Fitting a nanobody to an acidic helical surface

An acidic protein surface poses a chemical problem: its carboxylates are well solvated, and a binder that covers them must compensate for the water it displaces. The site considered here, on a polymerase nucleotidyl transferase domain-containing protein from Bacteria candidate phyla, was mostly helical and set aspartates and glutamates beside a hydrophobic patch. The binder was a nanobody of 118 residues.

Target sequence: MTVQDKLKTEKAREIIRGGNLTYVGMFGSFAKGLQNKKSDVDILFNYNKDKKFSLFDMVDIQEQFEELLGRKVDFVPINGIKKEIKEEVLNSVIDIYGQR

Starting nanobody: QVQLVESGGGLVRPGGSLRLSCAASGSDFSGYYYGWYRQAPGKQRELVARITKSGRAAYADSVKGRFTISRDNAKNAVYLQMNSLKPEDTAVYYCNANKGPGSEENYWGQGTQVTVSS

Co-folded model of the target and the binder:
């Protein structure tokens, strides 16, 4: 299974639901088809603003995605994209779940 | 199932240090996420430190830089090193184990008292 396929599984949906995430996208090398064996998976997310969401949630969810994918994950909130790469990320991101 | 027993609490002066231990028994220790919560009289229980299965840690702002959570999978133990203790750290400290966000599995120890007083 590809990383994209793994992110569309019921197991991935359980992570998304349990974390109160409203959006998940894949960006970086995997979204561009430039990945290698050592590439991290870059995940862009948003969350339900009506729910508490903290650093505790981020580390837990990042861990759950790493277990799902068998590789390191960079777990980035949509409002946390560095300005220098924001346009590139948003133009190349593959939407997995929900809306931005 | 997991059973959790905390130890290492006590009375310490401001600026002092304590190391709490959480001994876990029962199910697979390495399959759980662990946290240290604390509860002062008349207050809600609050999460102060969290550690994932791979050892990734997070802290409440009130303890960041002073507290360190760690785990030892070989000893089935979780630790909380508490340095530069303040009177406002006075609370019962609880060890918690679960399977991560959205899990209904939650196990709690009975707690250990930490009192910071001159």
């Amino acid at each position: 299974m590809t990383v994209q396929d793994k992110l569309k599984t019921e197991k991935a949906r359980e992570i998304i639901r349990g974390g109160n995430l409203t959006y998940v996208g894949m960006f970086g090398s995997f979204a561009k088809g430039l990945q290698n064996k050592k590439s991290d998976v870059d995940i862009l997310f948003n969350y339900n603003k009506d729910k508490k969401f903290s650093l505790f949630d981020m580390v837990d969810i990042q861990e759950q995605f790493e277990e799902l994918l068998g590789r390191k994950v960079d777990f980035v909130p949509i409002n946390g994209i560095k300005k220098e790469i924001k346009e590139e990320v948003l133009n190349s991101v593959i939407d997995i779940y929900g809306q931005r | 199932q997991v059973q959790l027993v905390e130890s290492g609490g006590g009375l310490v002066r401001p600026g002092g240090s304590l190391r709490l231990s959480c001994a876990a028994s029962g199910s697979d220790f390495s399959g759980y996420y662990y946290g240290w919560y604390r509860q002062a009289p008349g207050k809600q229980r609050e999460l102060v430190a969290r550690i994932t299965k791979s050892g990734r840690a997070a802290y409440a702002d009130s303890v960041k830089g002073r507290f360190t959570i760690s785990r030892d999978n070989a000893k089935n133990a979780v630790y909380l090193q508490m340095n530069s203790l303040k009177p406002e750290d006075t609370a019962v400290y609880y060890c918690n184990a679960n399977k991560g966000p959205g899990s209904e599995e939650n196990y709690w120890g009975q707690g250990t008292q930490v009192t910071v007083s001159s």

Nothing was assayed; all structures and effects on binding were predicted by a model. Residues are numbered sequentially along each chain, without an antibody numbering scheme. Each mutant was made from, and compared with, the working design, meaning the best sequence found up to that point.

Mutant 1. A58M lengthened a CDR2 alanine that rested against target L55, F56 and V59. The mutant was predicted to bind far worse and was set aside. The model could not place it reliably on the target, so no new contacts could be assigned. Although methionine suits hydrophobic surroundings, this patch probably lay too close to the nanobody backbone to admit it.

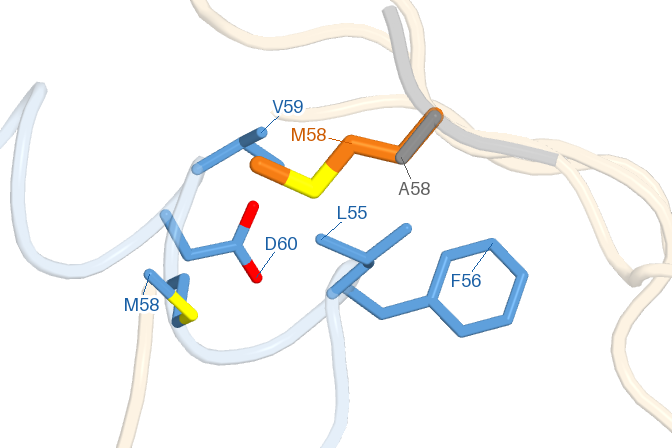
A58M overlaid on the earlier pose, with the old side chain in gray, the new one in orange, and target L55, F56, M58, V59 and D60 in blue. Here and below, any dashes link polar atoms that lie close in one sampled model; the text goes by what most predictions agree on, which may be fewer bonds.

Mutant 2. R56M removed the charge of a CDR2 arginine that lay against target V59 and Q62 and formed salt bridges with E63 and E66. The predicted grip stayed about as it was, and the working design was unchanged. Methionine packed against target Q62 and E63 without either bridge. The arginine's ion pairs may have done little more than repay the cost of desolvating and ordering it.

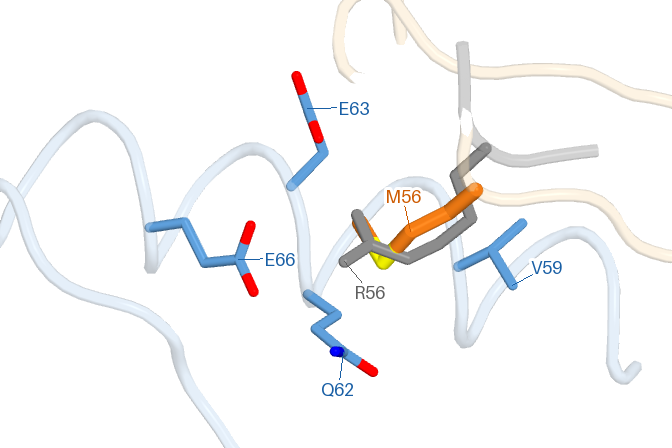
R56M beside target V59, Q62, E63 and E66.

Mutant 3. R56K exchanged the same arginine, with its bridges to target E63 and E66, for the other strongly basic residue. According to the model, this probably enhanced recognition, and the mutant became the working design. Lysine kept both bridges and the contact with target Q62 but left V59. Since the charge was unchanged, its compact ammonium group may simply have fitted the two glutamates better.

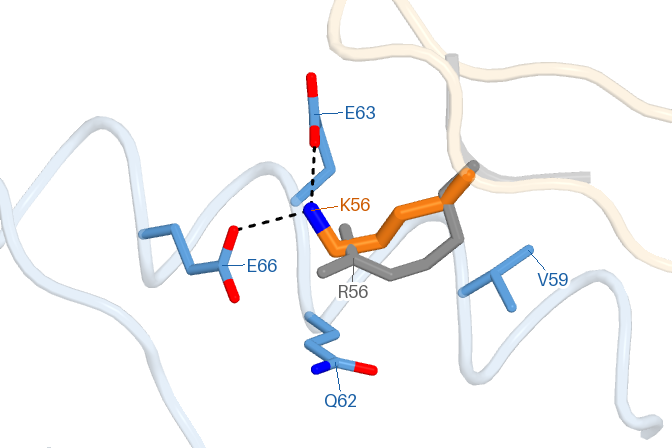
R56K beside target V59, Q62, E63 and E66.

Mutant 4. A57T/K99R altered a CDR2 alanine that grazed target V59 and a CDR3 lysine with no lasting target contact. The resulting binder was predicted to grip more firmly, and both mutations were carried forward. The threonine still only grazed V59, and the arginine found no steady partner. The contacts did not explain the gain, and neither mutation could be credited separately.

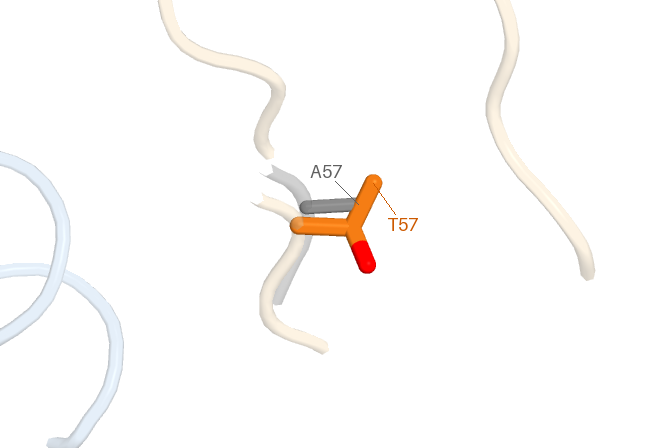
A57T, with no target residue near enough to be drawn.

Mutant 5. K56R restored arginine where lysine touched target Q62 and paired with E63 and E66. In the prediction, this mutant performed worse than the working design, so lysine stayed. Arginine regained target V59 and made both bridges, showing that an added contact need not be an advantage. The preference for lysine thus held in a second sequence background.

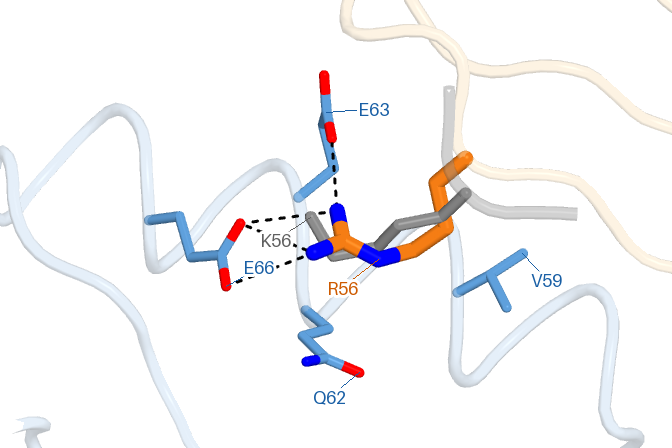
K56R with target V59, Q62, E63 and E66.

Mutant 6. T52V/S54I made two CDR2 side chains purely hydrophobic. Binder T52 had packed against target V59 and E63 and hydrogen-bonded to E63, while binder S54 bonded to that glutamate through both backbone and side chain. Predicted binding was far worse, and the pair was dropped. No dependable bound arrangement emerged. Removing both hydroxyls plausibly left the carboxylate short of partners, though the bulk of isoleucine could also have interfered.

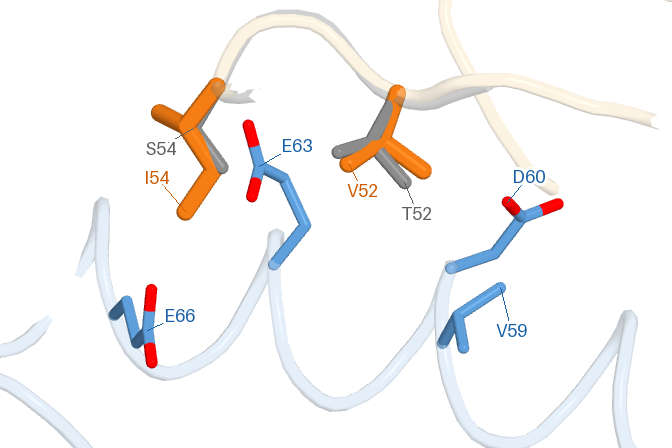
T52V/S54I overlaid on the earlier pose, near target V59, D60, E63 and E66.

Mutant 7. T52N/S54E replaced the same two hydrogen-bond donors to target E63 with larger polar residues. The modelled grip was greatly loosened, and neither mutation was kept. The position of the binder on the target became uncertain. Polarity alone appeared insufficient: asparagine presents its donor with a different geometry, and glutamate would bring negative charge toward E63.

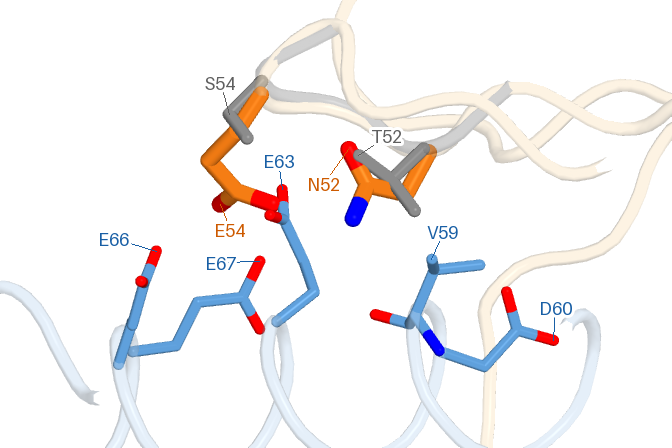
T52N/S54E overlaid on the earlier pose, near target V59, D60, E63, E66 and E67.

Mutant 8. P101K replaced a CDR3 proline that sat against target D60 and Q64. The model indicated that recognition was probably enhanced, and this became the working design. Lysine lay along target G19, D57, D60 and I61, formed a salt bridge with D57, and made backbone hydrogen bonds to D60 and Q64. The gain likely combined the reach of a long cationic chain with a backbone freed from the proline ring, which restricts rotation and leaves no amide hydrogen to donate.

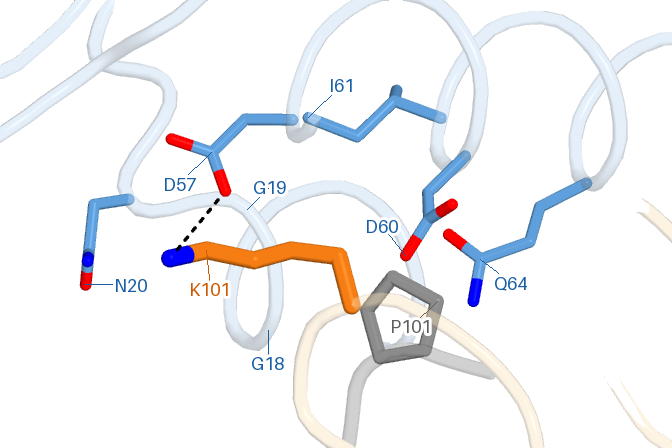
P101K among target G18, G19, N20, D57, D60, I61 and Q64.

Mutant 9. K101P/E104S reverted the lysine that bridged to target D57 and removed a CDR3 glutamate with no stable target contact. This yielded a binder expected to grip less firmly, and it was not retained. Proline touched target D60 and Q64 and kept a backbone bond to Q64, but did not reach G19, D57 or I61. Binder S104 found no regular partner. Loss of the lysine was the likelier cause, although E104S was not tested alone.

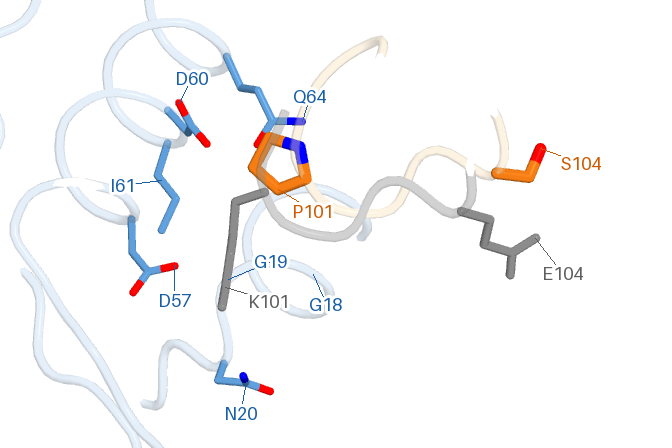
K101P/E104S, with target residues including G19, D57, D60, I61 and Q64.

Mutant 10. G100P introduced a ring at a CDR3 glycine that brushed target D60 and Q64. The mutant's computed performance was far below that of the working design, and glycine stayed. Proline packed against target Q64, but neighboring binder K101 lost its contacts with target G19 and D57, including the salt bridge. Glycine probably allowed a loop conformation that directed the lysine toward those partners.

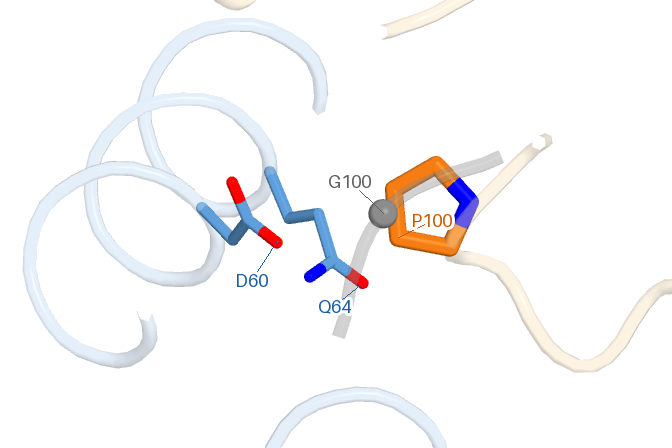
G100P beside target D60 and Q64.

Mutant 11. Y33R put a positive charge in place of the CDR1 tyrosine lying against target D60 and E63. The mutant was predicted to bind far worse and was discarded. The model settled on no trustworthy complex. Even between two acidic residues, the flat, rigid ring apparently supplied a fit that a flexible cation could not replace.

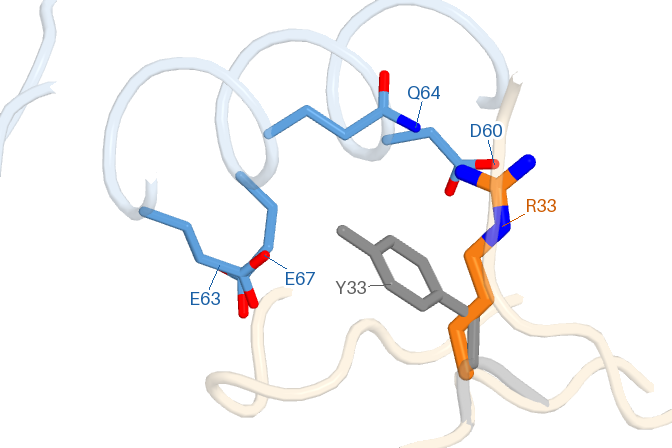
Y33R overlaid on the earlier pose, near target D60, E63, Q64 and E67.

Mutant 12. R50L replaced a CDR2 arginine that both packed against target F56 and paired with D60. The predicted hold was much weakened, so arginine was kept. Leucine preserved the F56 contact but not the bridge, and binder K101 lost its packing against target G19, D57 and D60. A new hydrogen bond from binder Y33 to target D60 and packing of binder K56 against target E66 did not compensate. The arginine's bridge may have helped align the wider interface.

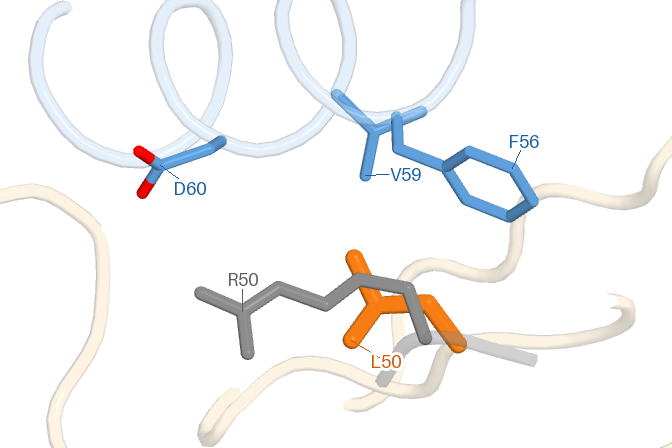
R50L beside target F56, V59 and D60.

Mutant 13. T52I/R99K changed the threonine bonded to target E63 and reverted the CDR3 arginine, which now lightly touched target Q64. By the model's account, recognition was probably severely impaired, and both mutations were dropped. No binding mode could be assigned with confidence. Because earlier designs had accommodated lysine at position 99, suspicion fell mainly on isoleucine, which is larger than threonine and lacks its hydroxyl.

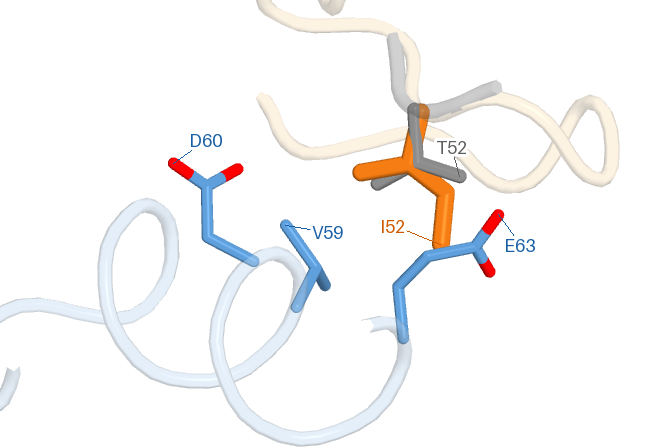
T52I overlaid on the earlier pose, near target V59, D60 and E63.

Mutant 14. G100L/K101P replaced both the glycine that skimmed target D60 and Q64 and the lysine that reached target D57. The resulting binder was modelled as gripping less firmly and was set aside. Leucine made no persistent contact, and proline touched only target D60 and Q64. Losing the lysine's interactions could have accounted for the decline, leaving the effect of leucine unresolved.

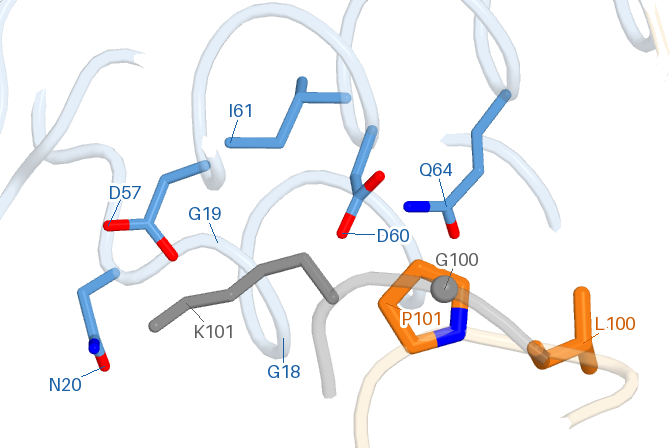
G100L/K101P among target G18, G19, N20, D57, D60, I61 and Q64.

Mutant 15. T52K offered a cation in place of the threonine that touched target V59 and hydrogen-bonded to E63. It was predicted to perform far worse than the working design and was not adopted. Its placement on the target was too uncertain to show contacts. This single mutation suggested that the position needed a short, precisely placed hydroxyl more than a complementary charge.

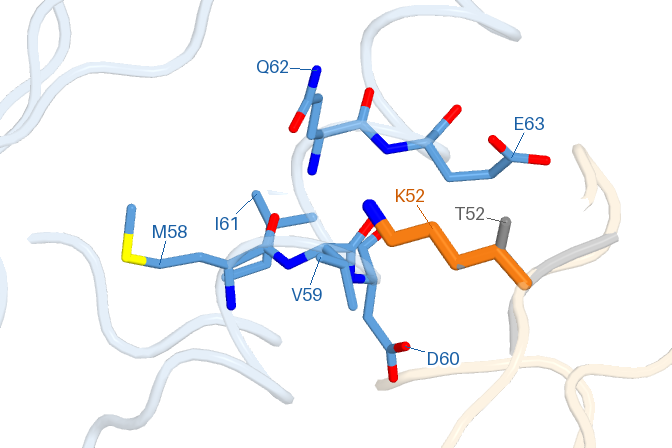
T52K overlaid on the earlier pose, near target M58, V59, D60, I61, Q62 and E63.

Mutant 16. S54N/G102I enlarged the serine bonded to target E63 and a CDR3 glycine in slight contact with target G18. Computed binding was far worse, and the working design stood. Asparagine kept the bonds to E63, packed against it and added a bond to target E67, while isoleucine rested on G18. However, binder K56 traded its E63 bridge for packing, binder Y33 left E63, and binder K101 lost its backbone bond to target Q64. Either larger residue may have gained local contacts by displacing others.

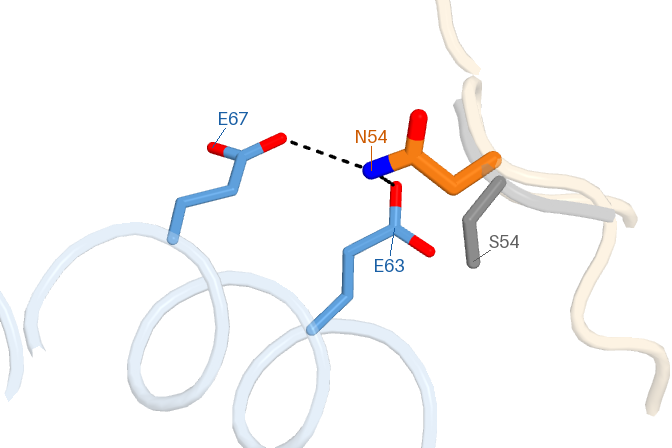
S54N beside target E63 and E67.

Mutant 17. R99G removed a CDR3 side chain that made only glancing contact with target Q64. The expected grip was greatly loosened, and arginine was retained. Glycine had no consistent target contact. Binder K101 lost target G19 and D57, including the salt bridge, and bonded instead to the backbone of target G18, while binder K56 picked up target V59. Position 99 seemed to act indirectly, by supporting the shape of the loop.

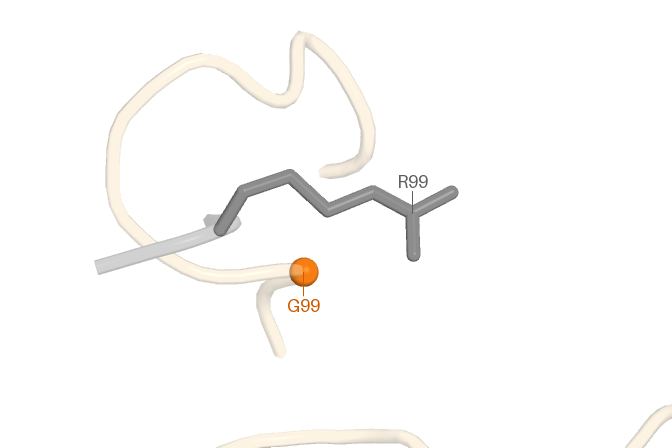
R99G, with no target residue close enough to be shown.

Mutant 18. G100K added a basic side chain at the glycine that lightly met target D60 and Q64. The model suggested that recognition was probably impaired, so the mutation was dropped. The new lysine only grazed Q64, and binder K101 lost its packing against target G19 and D60 and its backbone bond to D60. As with proline, replacing this glycine appeared to disturb its neighbor.

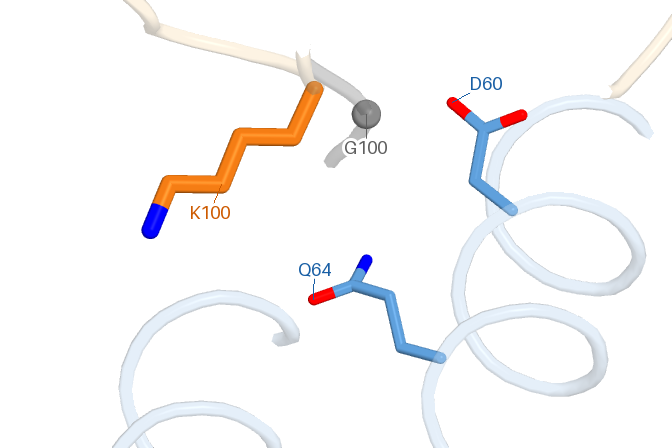
G100K beside target D60 and Q64.

Mutant 19. S54D placed a carboxylate at the serine whose backbone and hydroxyl bonded to target E63. The mutant fared far worse than the working design in the prediction, and serine stayed. No well-defined complex was obtained. Aspartate would remove a donor and set like charges side by side, a reasonable explanation for the loss.

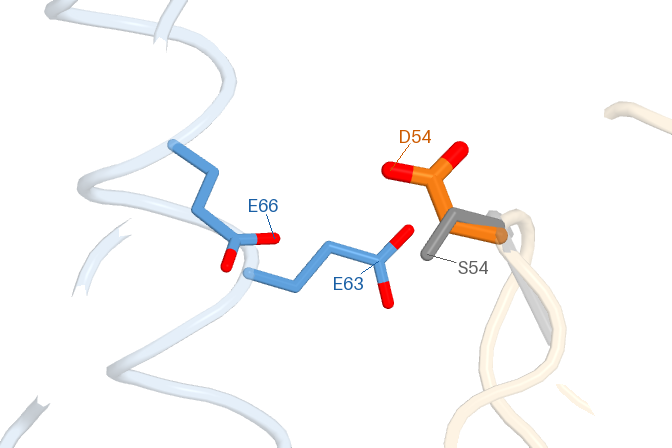
S54D overlaid on the earlier pose, near target E63 and E66.

The best design overall was mutant 8, which carried R56K/A57T/K99R/P101K. It was predicted to bind far better than the starting nanobody, and its interface was modelled with confidence.

Final nanobody: QVQLVESGGGLVRPGGSLRLSCAASGSDFSGYYYGWYRQAPGKQRELVARITKSGKTAYADSVKGRFTISRDNAKNAVYLQMNSLKPEDTAVYYCNANRGKGSEENYWGQGTQVTVSS

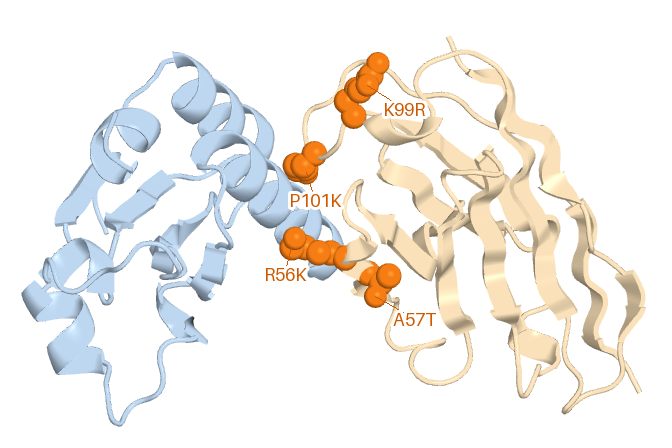
The whole final complex, with the target in pale blue, the binder in pale orange, and the side chains that differ from the start as orange spheres.

For this target, the predictions favored positive charge at particular places: binder R50 against target D60, binder K56 against target E63 and E66, and binder K101 against target D57. Lysine was preferred to arginine at binder position 56 and to proline at 101. They also favored the short hydroxyl side chains of binder T52 and S54 around target E63, the ring of binder Y33 over target D60 and E63, and the small binder A58 against target L55, F56 and V59. Binder L47 on target F56 and binder K53 paired with target E67 completed the interface, but neither was varied.

In CDR3, the predictions favored a long basic residue at position 99 and glycine at 100, probably because these positioned K101. Arginine at 99 was adopted together with threonine at 57, so their separate contributions remained unknown. The changes to avoid, according to the model, were added bulk at binder position 58, an acid at 54, loss of the hydroxyls at 52 and 54, loss of the charge at 50, and cations at 33, 52 or 100. Even on so acidic a surface, a new positive charge was predicted to help only where it could reach a carboxylate without upsetting the surrounding fit.